The target is the galactitol-specific phosphotransferase enzyme IIB component from Clostridium sp. D5.

Target sequence: MKEMQIMKKIVVACGSGIATSTTVASAIRELCAEERIPVKIESIDLKNLENEIQGADIYVGIINAAEIDKTGVKYGVETINGIPFLTGVGIEEEFEKLKKILLK

Starting nanobody binder, numbered sequentially along the chain: QVKLEESGGGLVQAGRSLRLSCAASEHIDDLVWMGWFRQAPGKERESVAVIARDGSFISYADSVKGRFTISRDNAKKTLYLQMNSLKPEDTAVYYCAAQLPSKHRRPSWGQGTQVTVSS

The two are predicted to dock like this:
Amino acid sequence: MKEMQIMKKIVVACGSGIATSTTVASAIRELCAEERIPVKIESIDLKNLENEIQGADIYVGIINAAEIDKTGVKYGVETINGIPFLTGVGIEEEFEKLKKILLK
Amino acid sequence: QVKLEESGGGLVQAGRSLRLSCAASEHIDDLVWMGWFRQAPGKERESVAVIARDGSFISYADSVKGRFTISRDNAKKTLYLQMNSLKPEDTAVYYCAAQLPSKHRRPSWGQGTQVTVSS
Repeated sequence: MKEMQIMKKIVVACGSGIATSTTVASAIRELCAEERIPVKIESIDLKNLENEIQGADIYVGIINAAEIDKTGVKYGVETINGIPFLTGVGIEEEFEKLKKILLK
Repeated sequence: QVKLEESGGGLVQAGRSLRLSCAASEHIDDLVWMGWFRQAPGKERESVAVIARDGSFISYADSVKGRFTISRDNAKKTLYLQMNSLKPEDTAVYYCAAQLPSKHRRPSWGQGTQVTVSS
């Protein structure tokens, strides 16, 4: 009776470097694994965002919140703030937002 | 772990400036990120400003954007927060935090420095 869960695709992008987006992606993978939530996560260079965000369910931005919101509206994708996953401050609240999207 | 020690806090009138410093025990170019956080009485700790290892990005809380500037001096192993146009709502304990690459998921924290802004 279990419905097959479709694996959601997360794109993580940083404004000027891949090291920070890779750190955020790793944190999200670990949190999802702890809760047994299947997810596909890609760390990308922001220069490739327009191409890579096609087909993504969620954009995780490591930039100012206003810029993240603009990107979500522009490409019609759900958005998550990456800073809490980088720092650990506010991570519970932001992960709850992420989980709601992943489990739709 | 990285030991961090904040300084530069104090009592200051609204509209004035303060500069916070955070001395690190390690060379700070090895850290993934450093940042300033604050906690007002009865509130949860919040991010104020975060800077990447090489300065590749800087993120500010909306409430401080345009007034606060984060910077670092790798030679001195020091992170700074320049706080201009201070407001009473900036009153909090300010914490420095930093993270080493890939060893642990949790950052190292300083003990905090009190900033009190009077009207």

All structures and outcomes here are computed predictions, with no experiment to confirm them.

Once V50D/A52L/R105K is introduced, the nanobody becomes a weaker predicted binder. In the starting design, binder Val50 grazes target Ile83 and Thr87, and binder Arg105 grazes target Thr23 and Ser26. The variant cannot be placed reliably, so a cost for putting charged aspartate near a nonpolar isoleucine is only a guess.

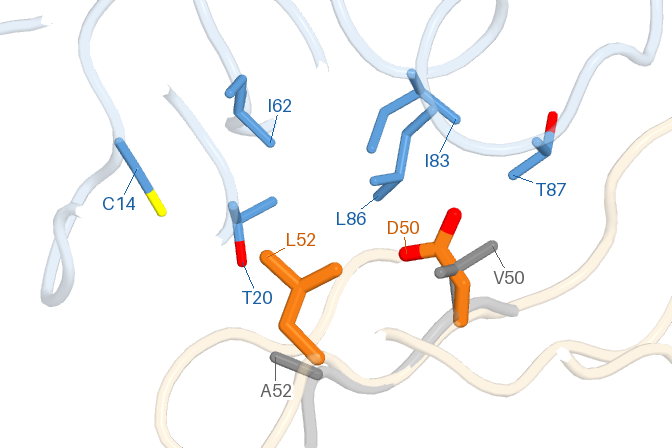
V50D/A52L laid onto the earlier pose, with old side chains gray, new ones orange and target residues, including Ile83 and Thr87, blue. In every panel, a dashed line is a polar contact in that particular model; a bond that most other predictions lack is treated as absent in the text.

Applied to the starting design, A52H/S56Q/I58T is predicted to disfavor binding. Beforehand, binder Ser56 rests against target Ser16, and binder Ile58 brushes target Asn64. With no dependable pose afterward, the contacts cannot say which of these CDR2 edits is responsible.

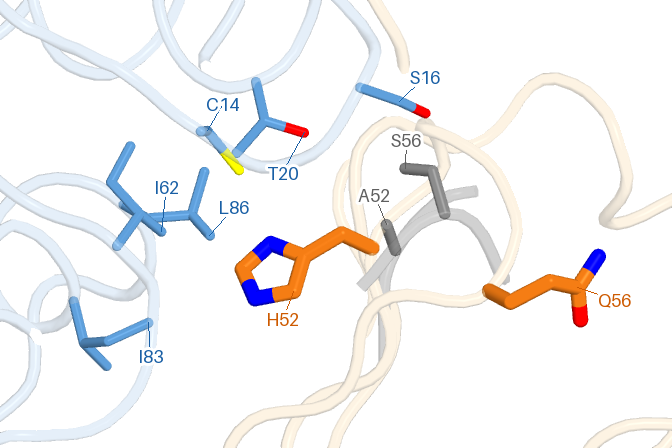
A52H/S56Q near target Cys14, Ser16 and Thr20.

The variant V50A/F57Y/I58T brings a loss of predicted affinity. Binder Phe57 originally lies against target Cys14, Ile62 and Ile83, a nonpolar patch that may not welcome tyrosine's hydroxyl. The new pose is uncertain, however, and the other edits could be to blame.

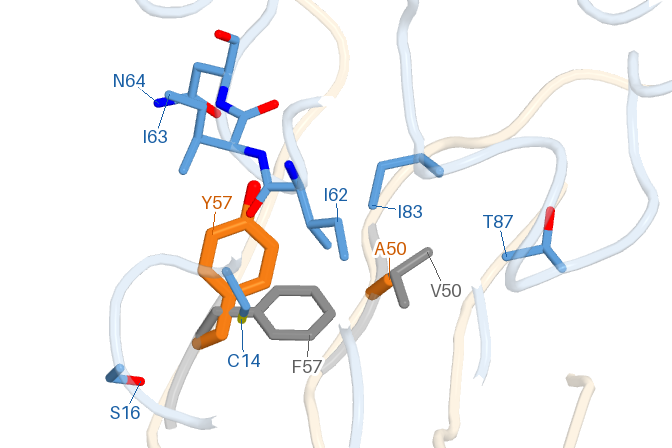
F57Y/V50A laid onto the earlier pose, near target Cys14, Ile62, Ile83 and Thr87.

The computed verdict on A52P/P107T is essentially unchanged binding. Binder Pro52 picks up a faint contact with target Thr20, while binder Thr107 skims target Thr87 as proline does. Neither adds real packing, and the starting design stays.

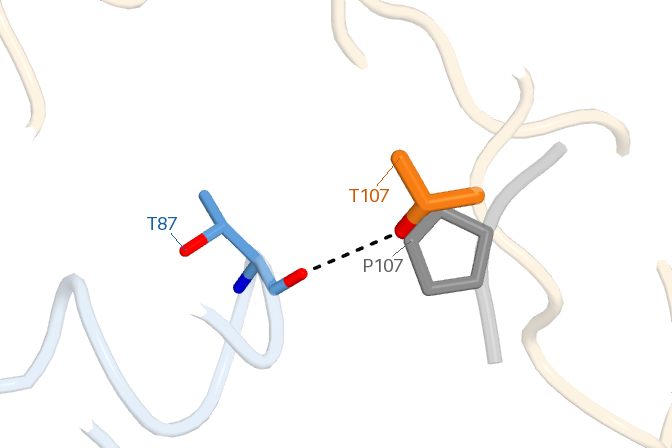
P107T beside target Thr87.

For F57P/I58L, predicted binding improves relative to the starting design. Binder position 57 gives up its aromatic packing, but neighboring Leu58 now sits against target Ile62, and binder Ser56 gains a hydrogen bond to target Ser16. CDR2 seems to reach the same nonpolar patch through a different residue. Both edits are carried forward.

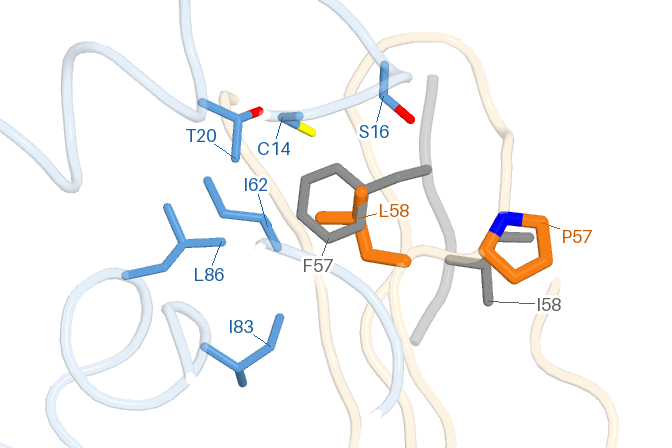
I58L/F57P near target Cys14, Ser16, Ile62 and Ile83.

Once H104P/R106S is introduced, the binder is predicted to be neither tighter nor weaker. Neither CDR3 position holds a lasting target contact before or after, which fits the result. The edits are not kept.

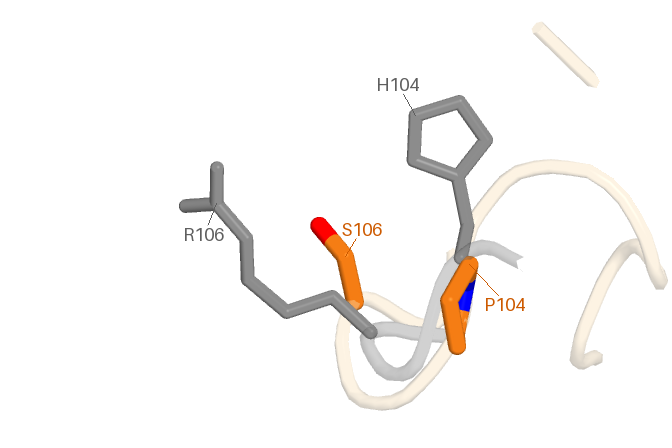
H104P/R106S, with no target residue close enough to draw.

Applied to the best design so far, A52E/R105S is expected to disfavor binding. Binder Glu52 gains a hydrogen bond to target Ser16, but binder Arg105's salt bridge to target Glu30 disappears. So do the hydrogen bonds from binder Ser56 to target Ser16 and from binder Trp33 to the backbone of target Leu86. These losses may together outweigh both the new bond and relief of a like-charge pairing between binder Glu44 and target Glu93.

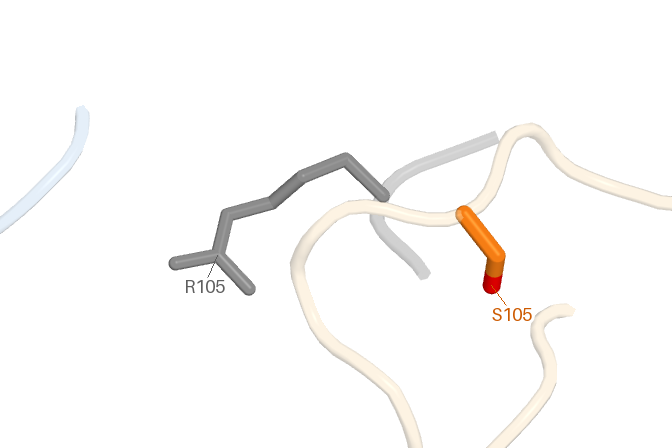
R105S, with the old binder laid onto the new pose and no target residue close enough to draw.

The variant R105F/P107A brings a gain in predicted affinity. Binder position 105 trades its salt bridge for packing against target Ala27, Leu31 and Ile91, a nonpolar surface suited to an aromatic ring. Binder Ala107 makes no lasting contact and Ser56 loses its hydrogen bond, but binder Val32, Val50 and His104 settle against target Thr20, Thr87 and Ser26, respectively. The added packing plausibly more than repays the lost polar bonds, though neither edit is tested alone. Both are carried forward.

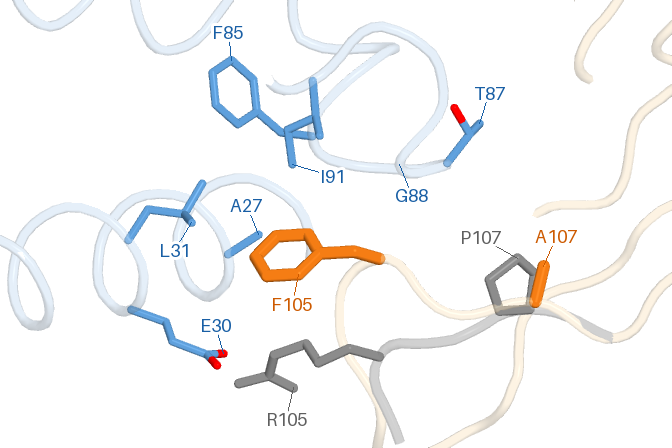
R105F/P107A, with the old binder laid onto the new pose, near target Ala27, Glu30, Leu31 and Ile91.

The computed verdict on V32L/H104P/F105G is reduced binding. Binder position 32 shifts from target Thr20 to Thr23. Binder Pro104 loses histidine's contacts with target Ser26, Ala27 and Glu30, and binder Gly105 has no side chain to replace the ring. Stripping both CDR3 positions of their contacts is the likely cost.

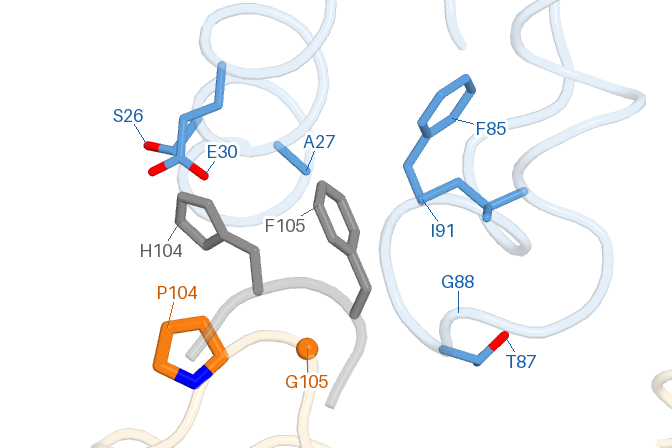
F105G/H104P near target Ser26, Ala27, Glu30 and Ile91.

For V32L/P57V/R106S, predicted binding improves relative to the best design so far. In CDR1, the longer Leu32 spans target Ala19, Thr20 and Thr23, where valine reaches only Thr20. Binder positions 57 and 106 stay off the target, yet binder Leu58 gains a backbone-to-backbone hydrogen bond with target Asn64, perhaps because removing proline frees the chain. Binder His104 also adds a hydrogen bond to target Ser26. The three edits are carried forward together.

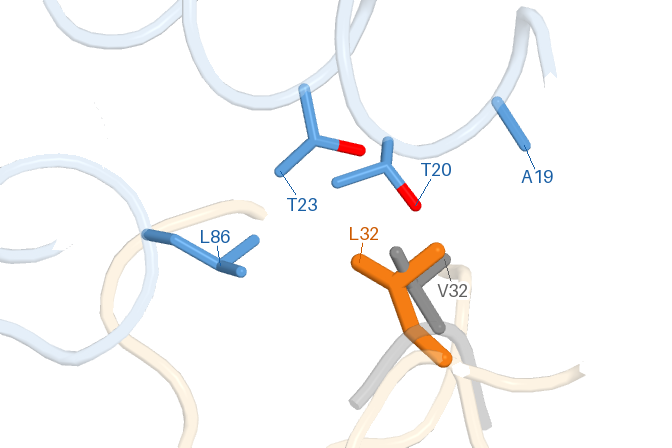
V32L near target Ala19, Thr20, Thr23 and Leu86.

Once L58I/Q99K is introduced, the nanobody becomes a far weaker predicted binder. Binder Ile58 still meets target Ile62 and Ile83 but lacks the backbone bond to Asn64. Binder Lys99 loses glutamine's light contacts, while binder Asp54 and His104 let go of target Ser16 and Ser26, respectively. Either isoleucine's branching near the backbone or the new charge could unsettle the fit.

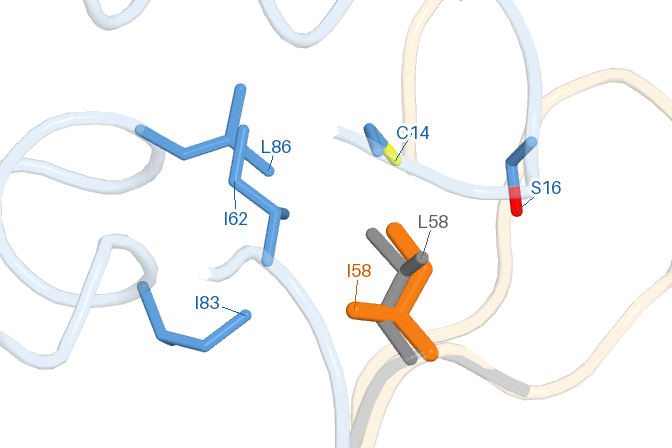
L58I near target Cys14, Ile62 and Ile83.

Applied to the best design so far, V50W/D54N/S56G is predicted to disfavor binding strongly. Beforehand, binder Val50 lies at the edge of target Ile83 and Thr87, and binder Asp54 rests on target Ser16. Tryptophan may crowd the interface and glycine may loosen CDR2, but there is no trustworthy pose to check.

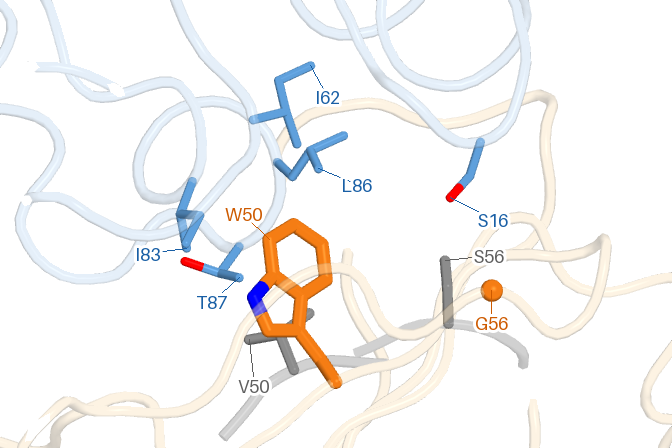
V50W/S56G near target Ser16, Ile83 and Thr87.

The variant S56T/K103D brings a loss of predicted affinity. Binder Thr56 only grazes target Ser16 and Ile63, and binder position 103 has no lasting contact with either charge. Its neighbor His104 loses the hydrogen bond to target Ser26, but the contacts offer no firm explanation.

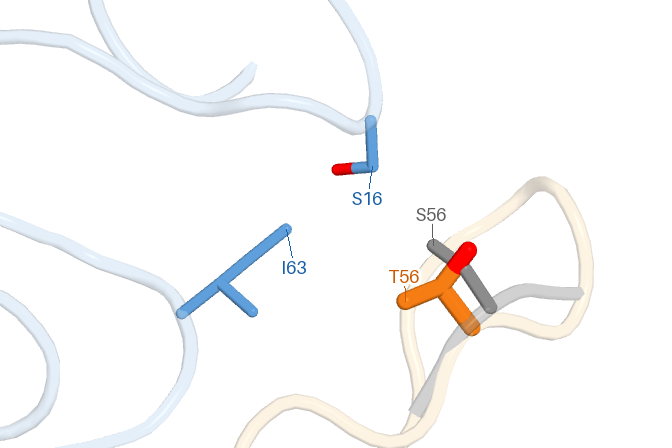
S56T near target Ser16 and Ile63.

The computed verdict on W33V/S56T is greatly reduced binding. Binder Trp33 covers target Leu86 and Thr87, whereas valine reaches only Leu86. Binder Ser59 also leaves target Ile83, and new packing by binder Thr56 and Val50 does not compensate. Losing the broad CDR1 ring is the likeliest cause.

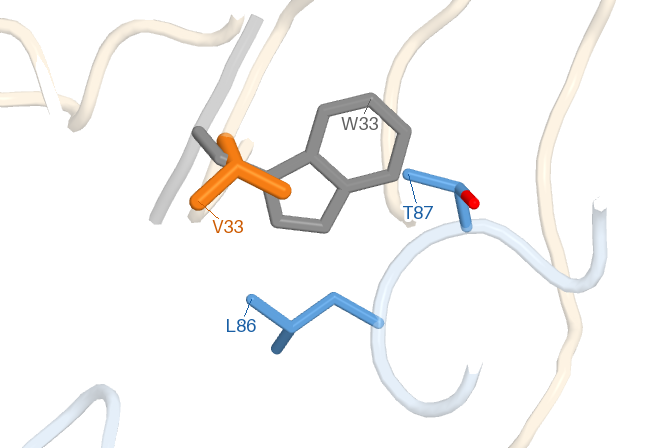
W33V against target Leu86 and Thr87.

For D30N/Q99A/H104P, predicted binding is about unchanged relative to the best design so far. Binder Asn30 and Ala99 make no lasting contacts, and Pro104 gives up histidine's hydrogen bonds to target Ser26 and Glu30. Those bonds may be worth little, since exposed polar groups can bond to water instead. The edits are not kept.

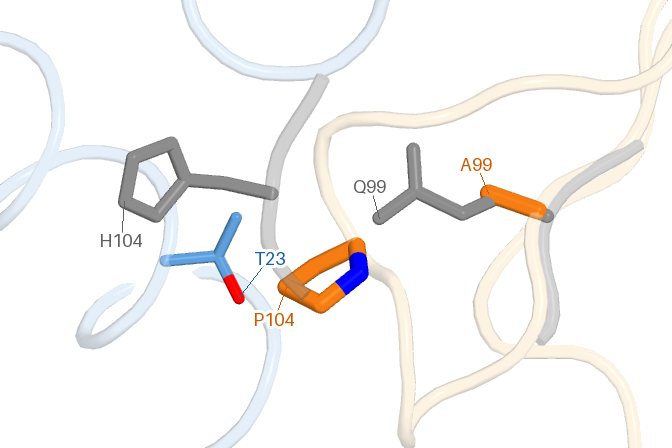
H104P/Q99A near target Thr23, with the old binder laid onto the new pose.

Once S56T/H104P is introduced, the binder is modelled as neither tighter nor weaker, and the edits are left behind. Binder Thr56 skims target Ser16 as serine does, and binder Pro104 retains only a faint contact with target Glu30. This tolerance suggests that K103D and W33V drive the earlier losses alongside S56T.

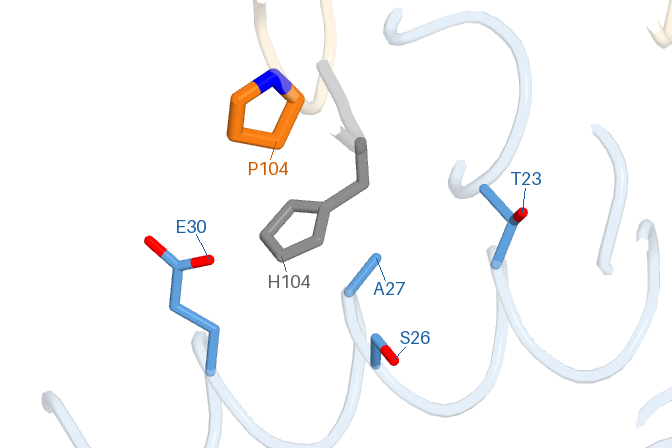
H104P near target Thr23, Ser26, Ala27 and Glu30.

Applied to the best design so far, P101I/H104P is predicted to disfavor binding. Binder position 101 has no lasting contact either way, Pro104 leaves the target, and binder Phe105 loses target Ile91 while gaining Ser26. Because H104P is tolerated in other combinations, suspicion falls on removing binder Pro101, which may help shape CDR3.

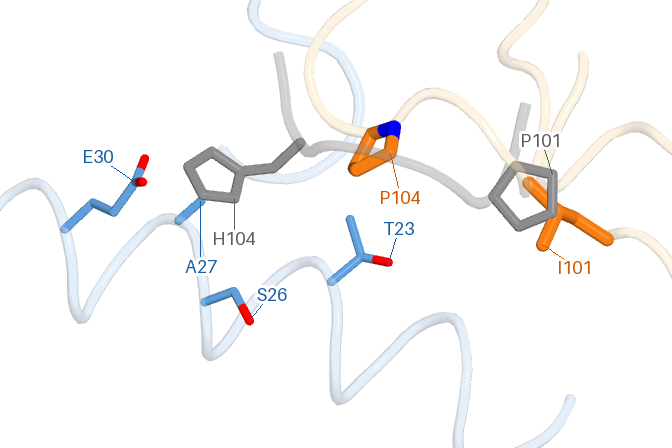
H104P/P101I near target Thr23, Ser26, Ala27 and Glu30.

The best design overall is V32L/F57V/I58L/R105F/R106S/P107A relative to the start. Its predicted binding is far better, with moderate confidence in the modelled interface.

Final sequence: QVKLEESGGGLVQAGRSLRLSCAASEHIDDLLWMGWFRQAPGKERESVAVIARDGSVLSYADSVKGRFTISRDNAKKTLYLQMNSLKPEDTAVYYCAAQLPSKHFSASWGQGTQVTVSS

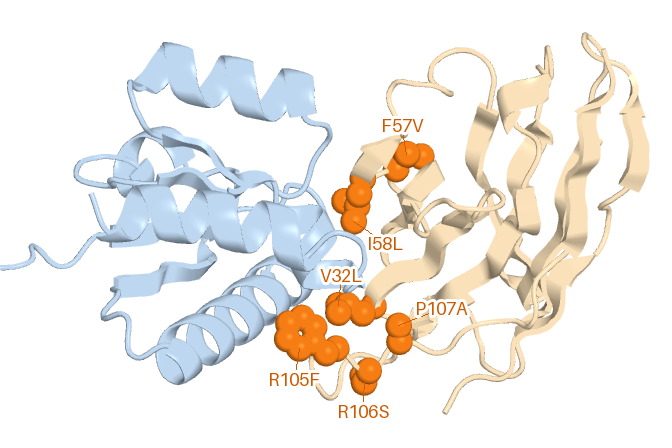
The final complex, with the target pale blue, the binder pale orange and side chains that differ from the start as orange spheres.

Against this target, the predictions favor broad nonpolar packing. In CDR1, that means leucine at 32 along target Ala19, Thr20 and Thr23, and tryptophan at 33 over target Leu86 and Thr87. In CDR2, leucine at 58 meets target Ile62 and Ile83 while its backbone bonds to target Asn64. In CDR3, an aromatic ring at 105 covers target Ala27, Phe85 and Ile91. Binder framework residues Phe37 and Trp109, never edited, add packing on target Val89, while binder Asp54 and Ser59 rest on target Ser16 and Ile83, respectively. Binder His104 appears replaceable despite its hydrogen bonds.

The predictions disfavor designs that shrink binder Trp33 or Phe105, return Leu58 to isoleucine, replace Val50 or Pro101, or reverse the charge at Lys103, although each warning rests on edits made in combination.